# Changes to a nanobody at its interface with a ClpS domain

The target is the adaptor protein ClpS core domain-containing protein of *Emiliania huxleyi*.

Target sequence: KFKLLLFNDTMNKREYVARILQQSVPGLTAADAYLIMQKAHKSGMAVVGVFELAEAYCDLLKAGGLIASVTEDE

Starting nanobody, numbered sequentially along the chain: EVQLVESGGGLVQAGGSLRLSCAASGSTSNIHVMGWYRQAPGKQRVVVASITSFGIIFYSNSVKGRFTISRDNAKNTVYLQMNSLKPEDTAVYYCWLVLTDGTPYWGQGTQVTVSS

All structures and effects on binding described here are a model's predictions rather than measurements.

## 1. F58Y

The first mutant carries F58Y in CDR2, where the phenylalanine rests against target D59. The change is predicted to be harmless but to bring no gain, so the starting design remains the incumbent, the best design so far. Tyrosine keeps the same contact, suggesting that the added hydroxyl contributes little.

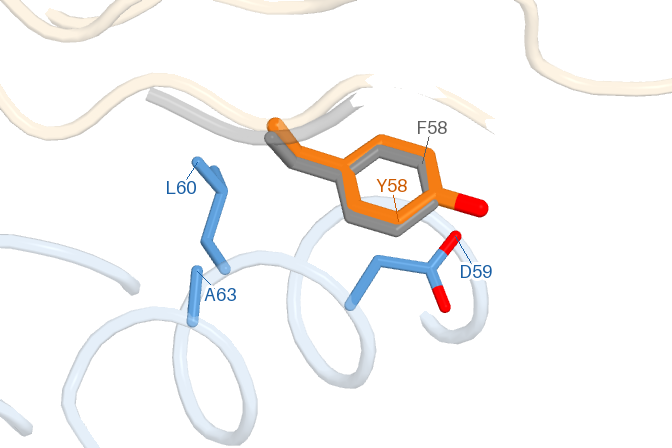
F58Y is shown with the old side chain in gray, the new one in orange, and target D59, L60 and A63 in blue. Dashes in these pictures mark polar contacts in a single prediction; the text counts only contacts that most of the models share.

## 2. S50T and T100L

S50T alters a CDR2 serine that grazes target L60, and T100L a CDR3 residue whose backbone hydrogen-bonds to that of target G27. Together they are expected to hurt, and neither is kept. T50 sits against L60 and the backbone bond survives, but binder I56 loses target I20 and binder V98 loses target Y57. The effects of the two changes cannot be separated.

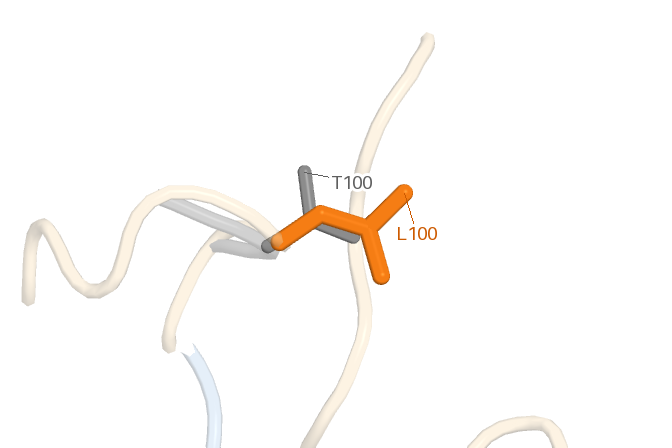
T100L is shown with no target residue near enough to draw.

## 3. G102E

G102E gives a side chain to a CDR3 glycine that only brushes target P26 and G27. This mutant is predicted to be harmful and is set aside. The glutamate lies against P26, but the pose shifts, parting binder V98 from target Y57 and binder W106 from target L53. A negative charge may be poorly accommodated beside this largely nonpolar patch.

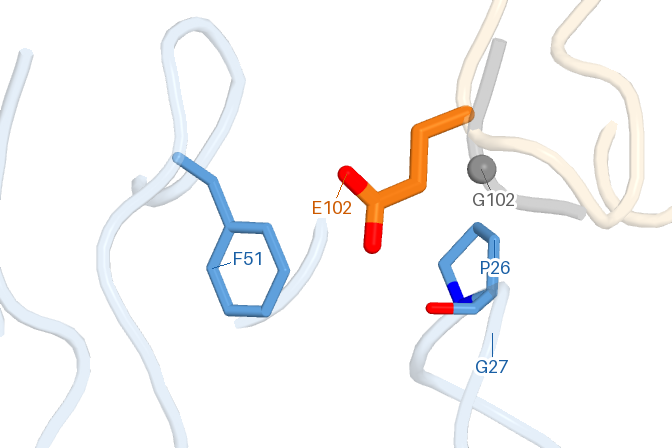
G102E appears beside target P26, G27 and F51.

## 4. F54I

In CDR2, F54I replaces a ring that leans on Q23 in a target helix. The change is expected to hurt badly, and the incumbent stands. The mutant cannot be placed reliably on the target, so its contacts are unknown. Possibly a flat ring covers the glutamine in a way that a branched chain cannot.

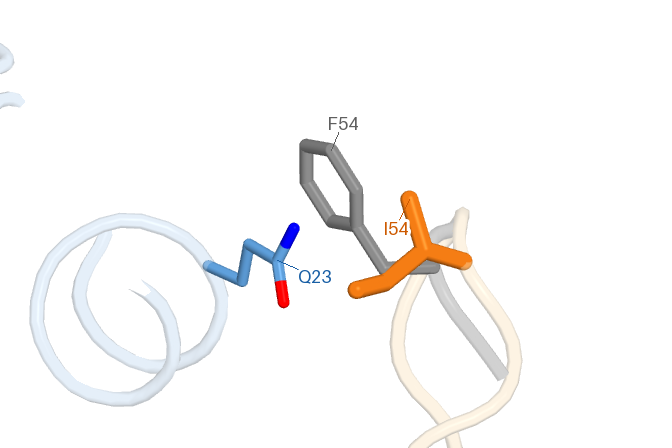
F54I is drawn with target Q23.

## 5. V98I

V98I adds one carbon to a CDR3 valine nestled against target P26 and Y57. The addition is predicted to be very harmful, and valine stays. No dependable binding arrangement emerges, which may mean that there is little spare room here.

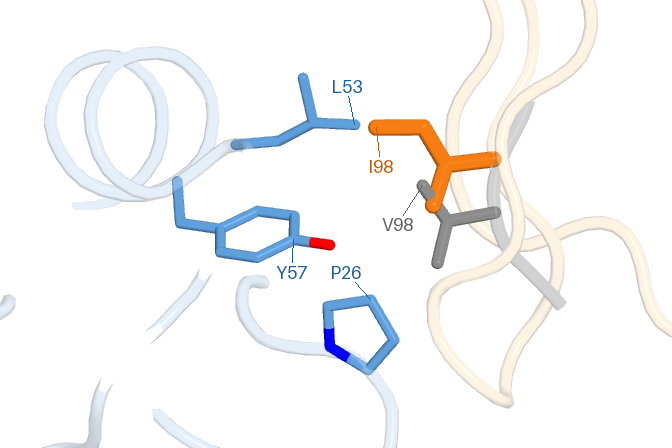
V98I is shown among target P26, L53 and Y57.

## 6. H32V

H32V removes a CDR1 histidine that hydrogen-bonds to the backbone of target Q22 and Q23 and lies against Q23 and P26. Expected to hurt severely, the change is dropped. The model finds no convincing pose. Valine's side chain cannot form hydrogen bonds, so a likely cause is the loss of a polar anchor at the end of the target helix.

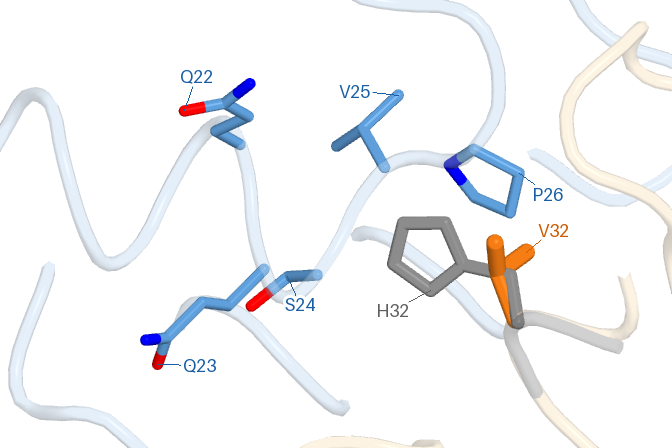
H32V is laid onto the incumbent's pose, beside target Q22, Q23, S24, V25 and P26.

## 7. G102Q

G102Q returns to the CDR3 glycine at the edge of target P26 and G27. It is expected to help, and this mutant becomes the incumbent.

The glutamine hydrogen-bonds to the target's P26 backbone and to Y57, while resting against F51 and Y57. Nearby, binder V98 trades target P26 and Y57 for L53, which binder W96 releases. Glutamine is about the size of glutamate but is neutral and can donate hydrogen bonds, which plausibly explains why the two fare differently.

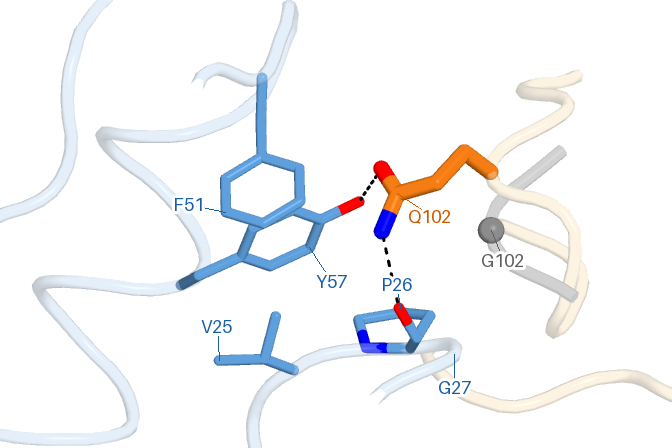
G102Q appears with target V25, P26, G27, F51 and Y57.

## 8. F54L

With Q102 in place, F54L exchanges the binder ring on target Q23 for leucine. The exchange is predicted to be strongly harmful and is not retained. As with isoleucine, the pose is uncertain, suggesting that hydrophobicity alone is insufficient at this position.

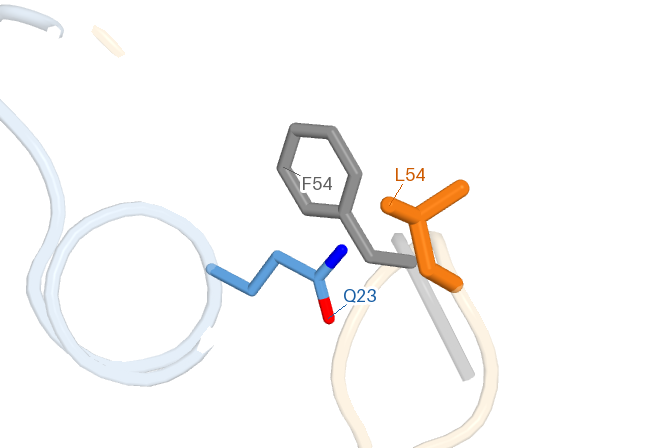
F54L is shown next to target Q23.

## 9. S50E and F54G

This mutant combines S50E, at the serine skimming target L60, with F54G, at the ring on target Q23. The pair is expected to hurt greatly, leaving the incumbent unchanged. No trustworthy pose is available to inspect. Losing the ring could suffice, although a charge beside the target leucine may also be costly.

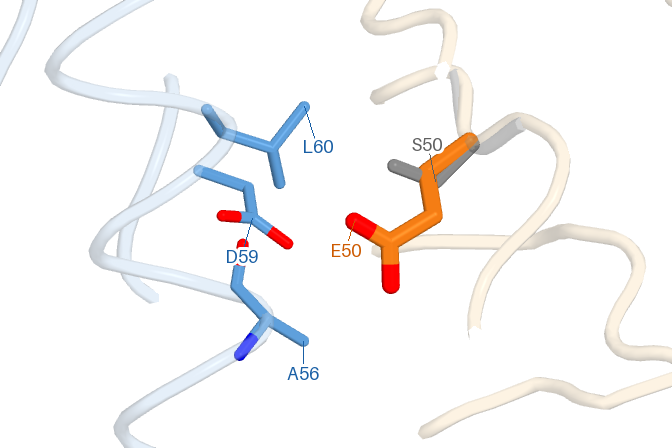
S50E is superimposed on the incumbent's pose, near target A56, D59 and L60.

## 10. S50V

S50V acts alone on the serine that lightly touches target L60. Valine is predicted to be very harmful here and is discarded. It makes fuller contact with L60, and binder W96 regains target L53, so the contacts do not explain the result. One possibility is that branching next to the backbone, a feature shared with threonine, fits this site poorly.

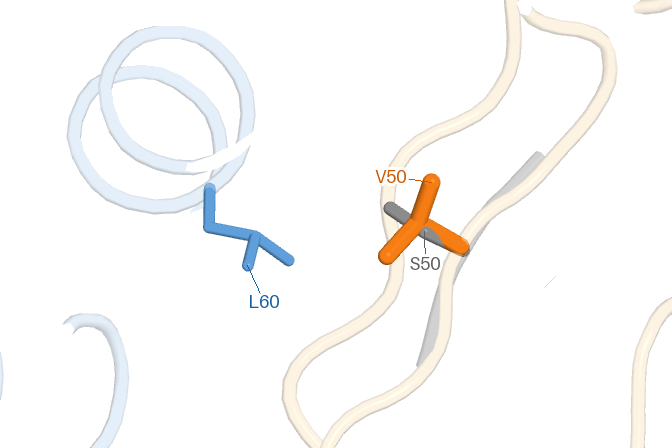
S50V is drawn beside target L60.

## 11. S53I and F54Y

S53I changes a CDR2 serine with no consistent target contact, while F54Y adds a hydroxyl to the ring on target Q23. The combination is predicted to be helpful, and both changes join Q102 in the incumbent. Binder I53 still has no regular partner, and Y54 rests on Q23 as phenylalanine did. These contacts reveal neither the cause of the gain nor which change supplies it, though the outcome fits a preference for an aromatic residue at 54.

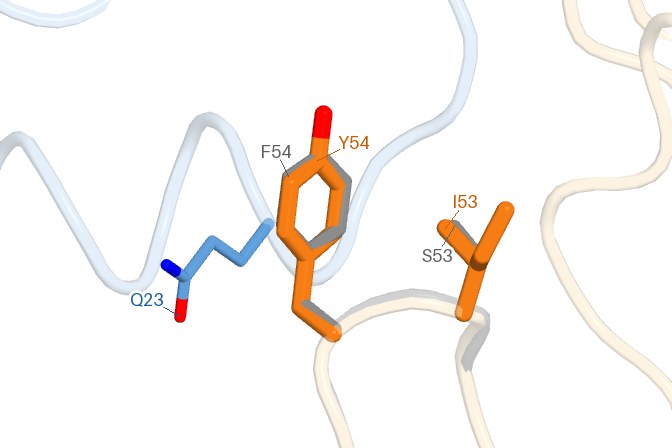
F54Y and S53I are shown with target Q23.

## 12. Y54L

Y54L puts leucine in place of the new tyrosine against target Q23. This is expected to hurt sharply, so tyrosine is kept. Once more the nanobody has no well-defined placement, which strengthens the inference that the ring matters whether serine or isoleucine precedes it.

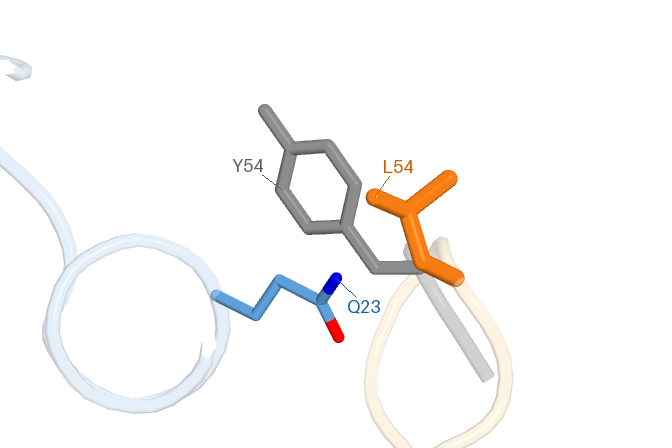
Y54L appears alongside target Q23.

## 13. L99W

L99W enlarges a CDR3 leucine in only glancing contact with target P26. The larger residue is predicted to be highly harmful and is rejected. Tryptophan engages P26 no better, while binder V98 loses target L53 and binder Q102 loses both its hydrogen bond and its packing with target Y57. The bulk probably disturbs how the loop presents these neighbors.

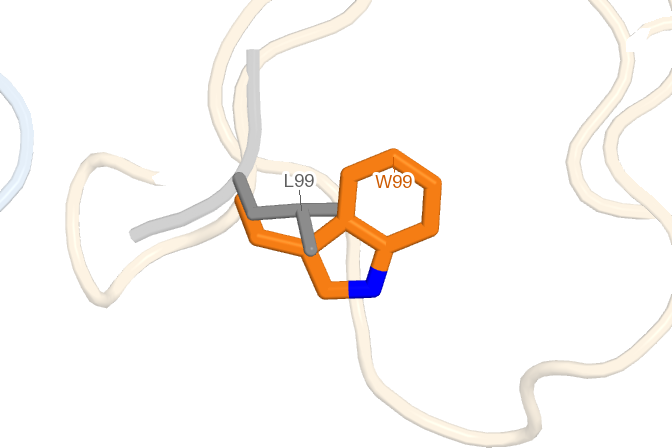
L99W is shown without target residues, none being close enough to draw.

## 14. F58Q

F58Q substitutes an amide for the CDR2 ring lying on target D59. The change is expected to hurt a great deal, and phenylalanine stays.

Glutamine hydrogen-bonds to D59 and touches both D59 and L60, and binder H32, V47 and W96 gain contacts with target Q23, A56 and L53, respectively. However, binder V33 leaves target L60, and binder Q102 lets go of target Y57. The new contacts apparently cannot offset these losses or replace the broad face that phenylalanine and tyrosine both offer.

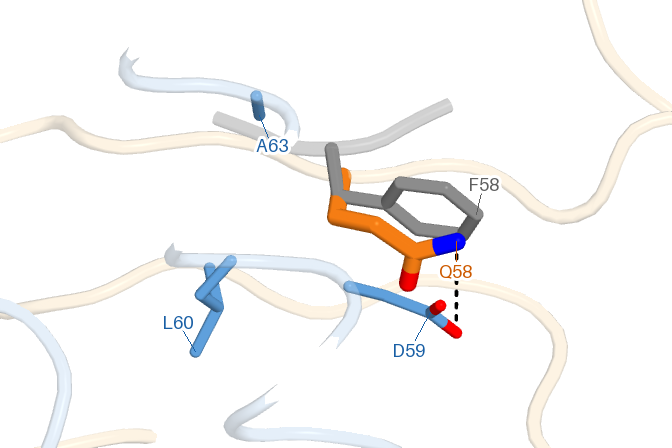
F58Q is drawn with target D59, L60 and A63.

## 15. I57G and W96F

I57G strips a CDR2 side chain at the fringe of target L60 and A63, and W96F shrinks a CDR3 ring that now just grazes target A56. Jointly they are predicted to be harmful, and the incumbent holds. Binder G57 remains marginal, F96 has no stable target contact, and Q102 settles against target P26 while losing its hold on target Y57. Either a looser CDR2 or a smaller ring supporting CDR3 could be responsible.

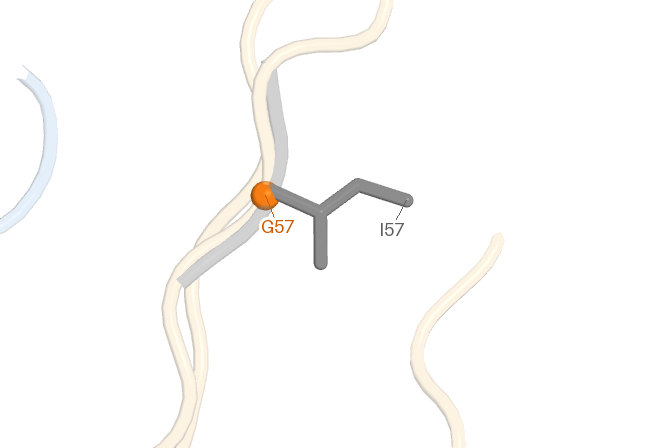
I57G is shown with no target residue in drawing range.

## 16. S50M

S50M places a long, flexible side chain where serine scarcely reaches target L60. Methionine is expected to help, and the mutant becomes the incumbent.

M50 fits against target A56 and L60. Binder F58 gains target A63 and binder W96 engages target L53 and A56, although binder V33 loses target P26. An unbranched, nonpolar chain can probably reach the helix without the crowding near the backbone that valine or threonine may cause.

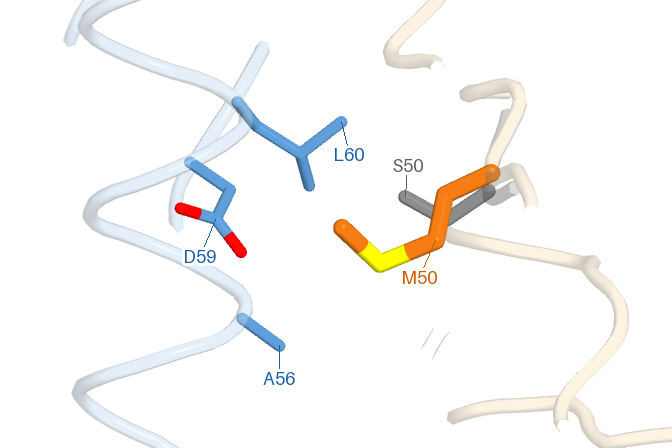
S50M appears with target A56, D59 and L60.

## The resulting design

The best design overall carries S50M, S53I, F54Y and G102Q. Relative to the start, these changes together are expected to help binding greatly, and the interface is predicted with confidence.

Final sequence: EVQLVESGGGLVQAGGSLRLSCAASGSTSNIHVMGWYRQAPGKQRVVVAMITIYGIIFYSNSVKGRFTISRDNAKNTVYLQMNSLKPEDTAVYYCWLVLTDQTPYWGQGTQVTVSS

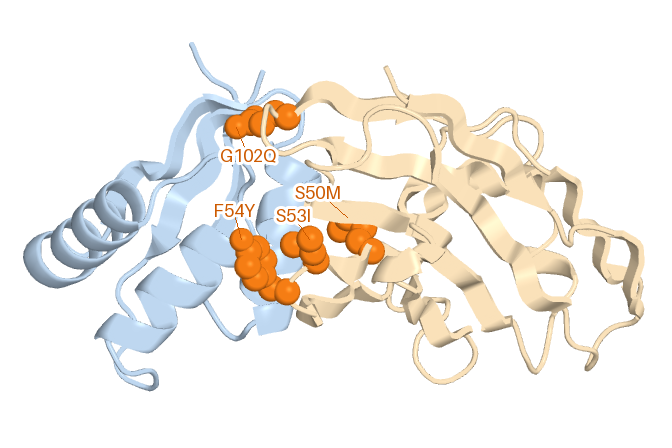
The whole final complex is shown with the target in pale blue, the binder in pale orange, and side chains that differ from the start as orange spheres.

## What the predictions favor against this target

Along the target helix bearing A56, D59, L60 and A63, the predictions favor mostly nonpolar cover. Binder V33, M50, T52 and I56 gather around L60, with I56 also reaching target I20, Q23 and S24. Methionine is the best residue tried at binder position 50, and position 58 suits either phenylalanine or tyrosine. Binder W96 and V98 cover the adjoining target L53.

Around target Q23 and the following loop, the predictions favor an aromatic ring at binder position 54 and hydrogen bonds to the target backbone. Binder H32 bonds to Q23, the backbone of T100 to G27, and the neutral Q102 to P26, with Q102 also lying against target F51 and Y57.

On the binder, the predictions argue against removing the rings at 54 and 58, placing valine at 32 or 50, introducing glutamate at 102, and enlarging V98 or L99. Added contacts alone are a poor guide, since a mutant can gain them while its predicted binding falls sharply.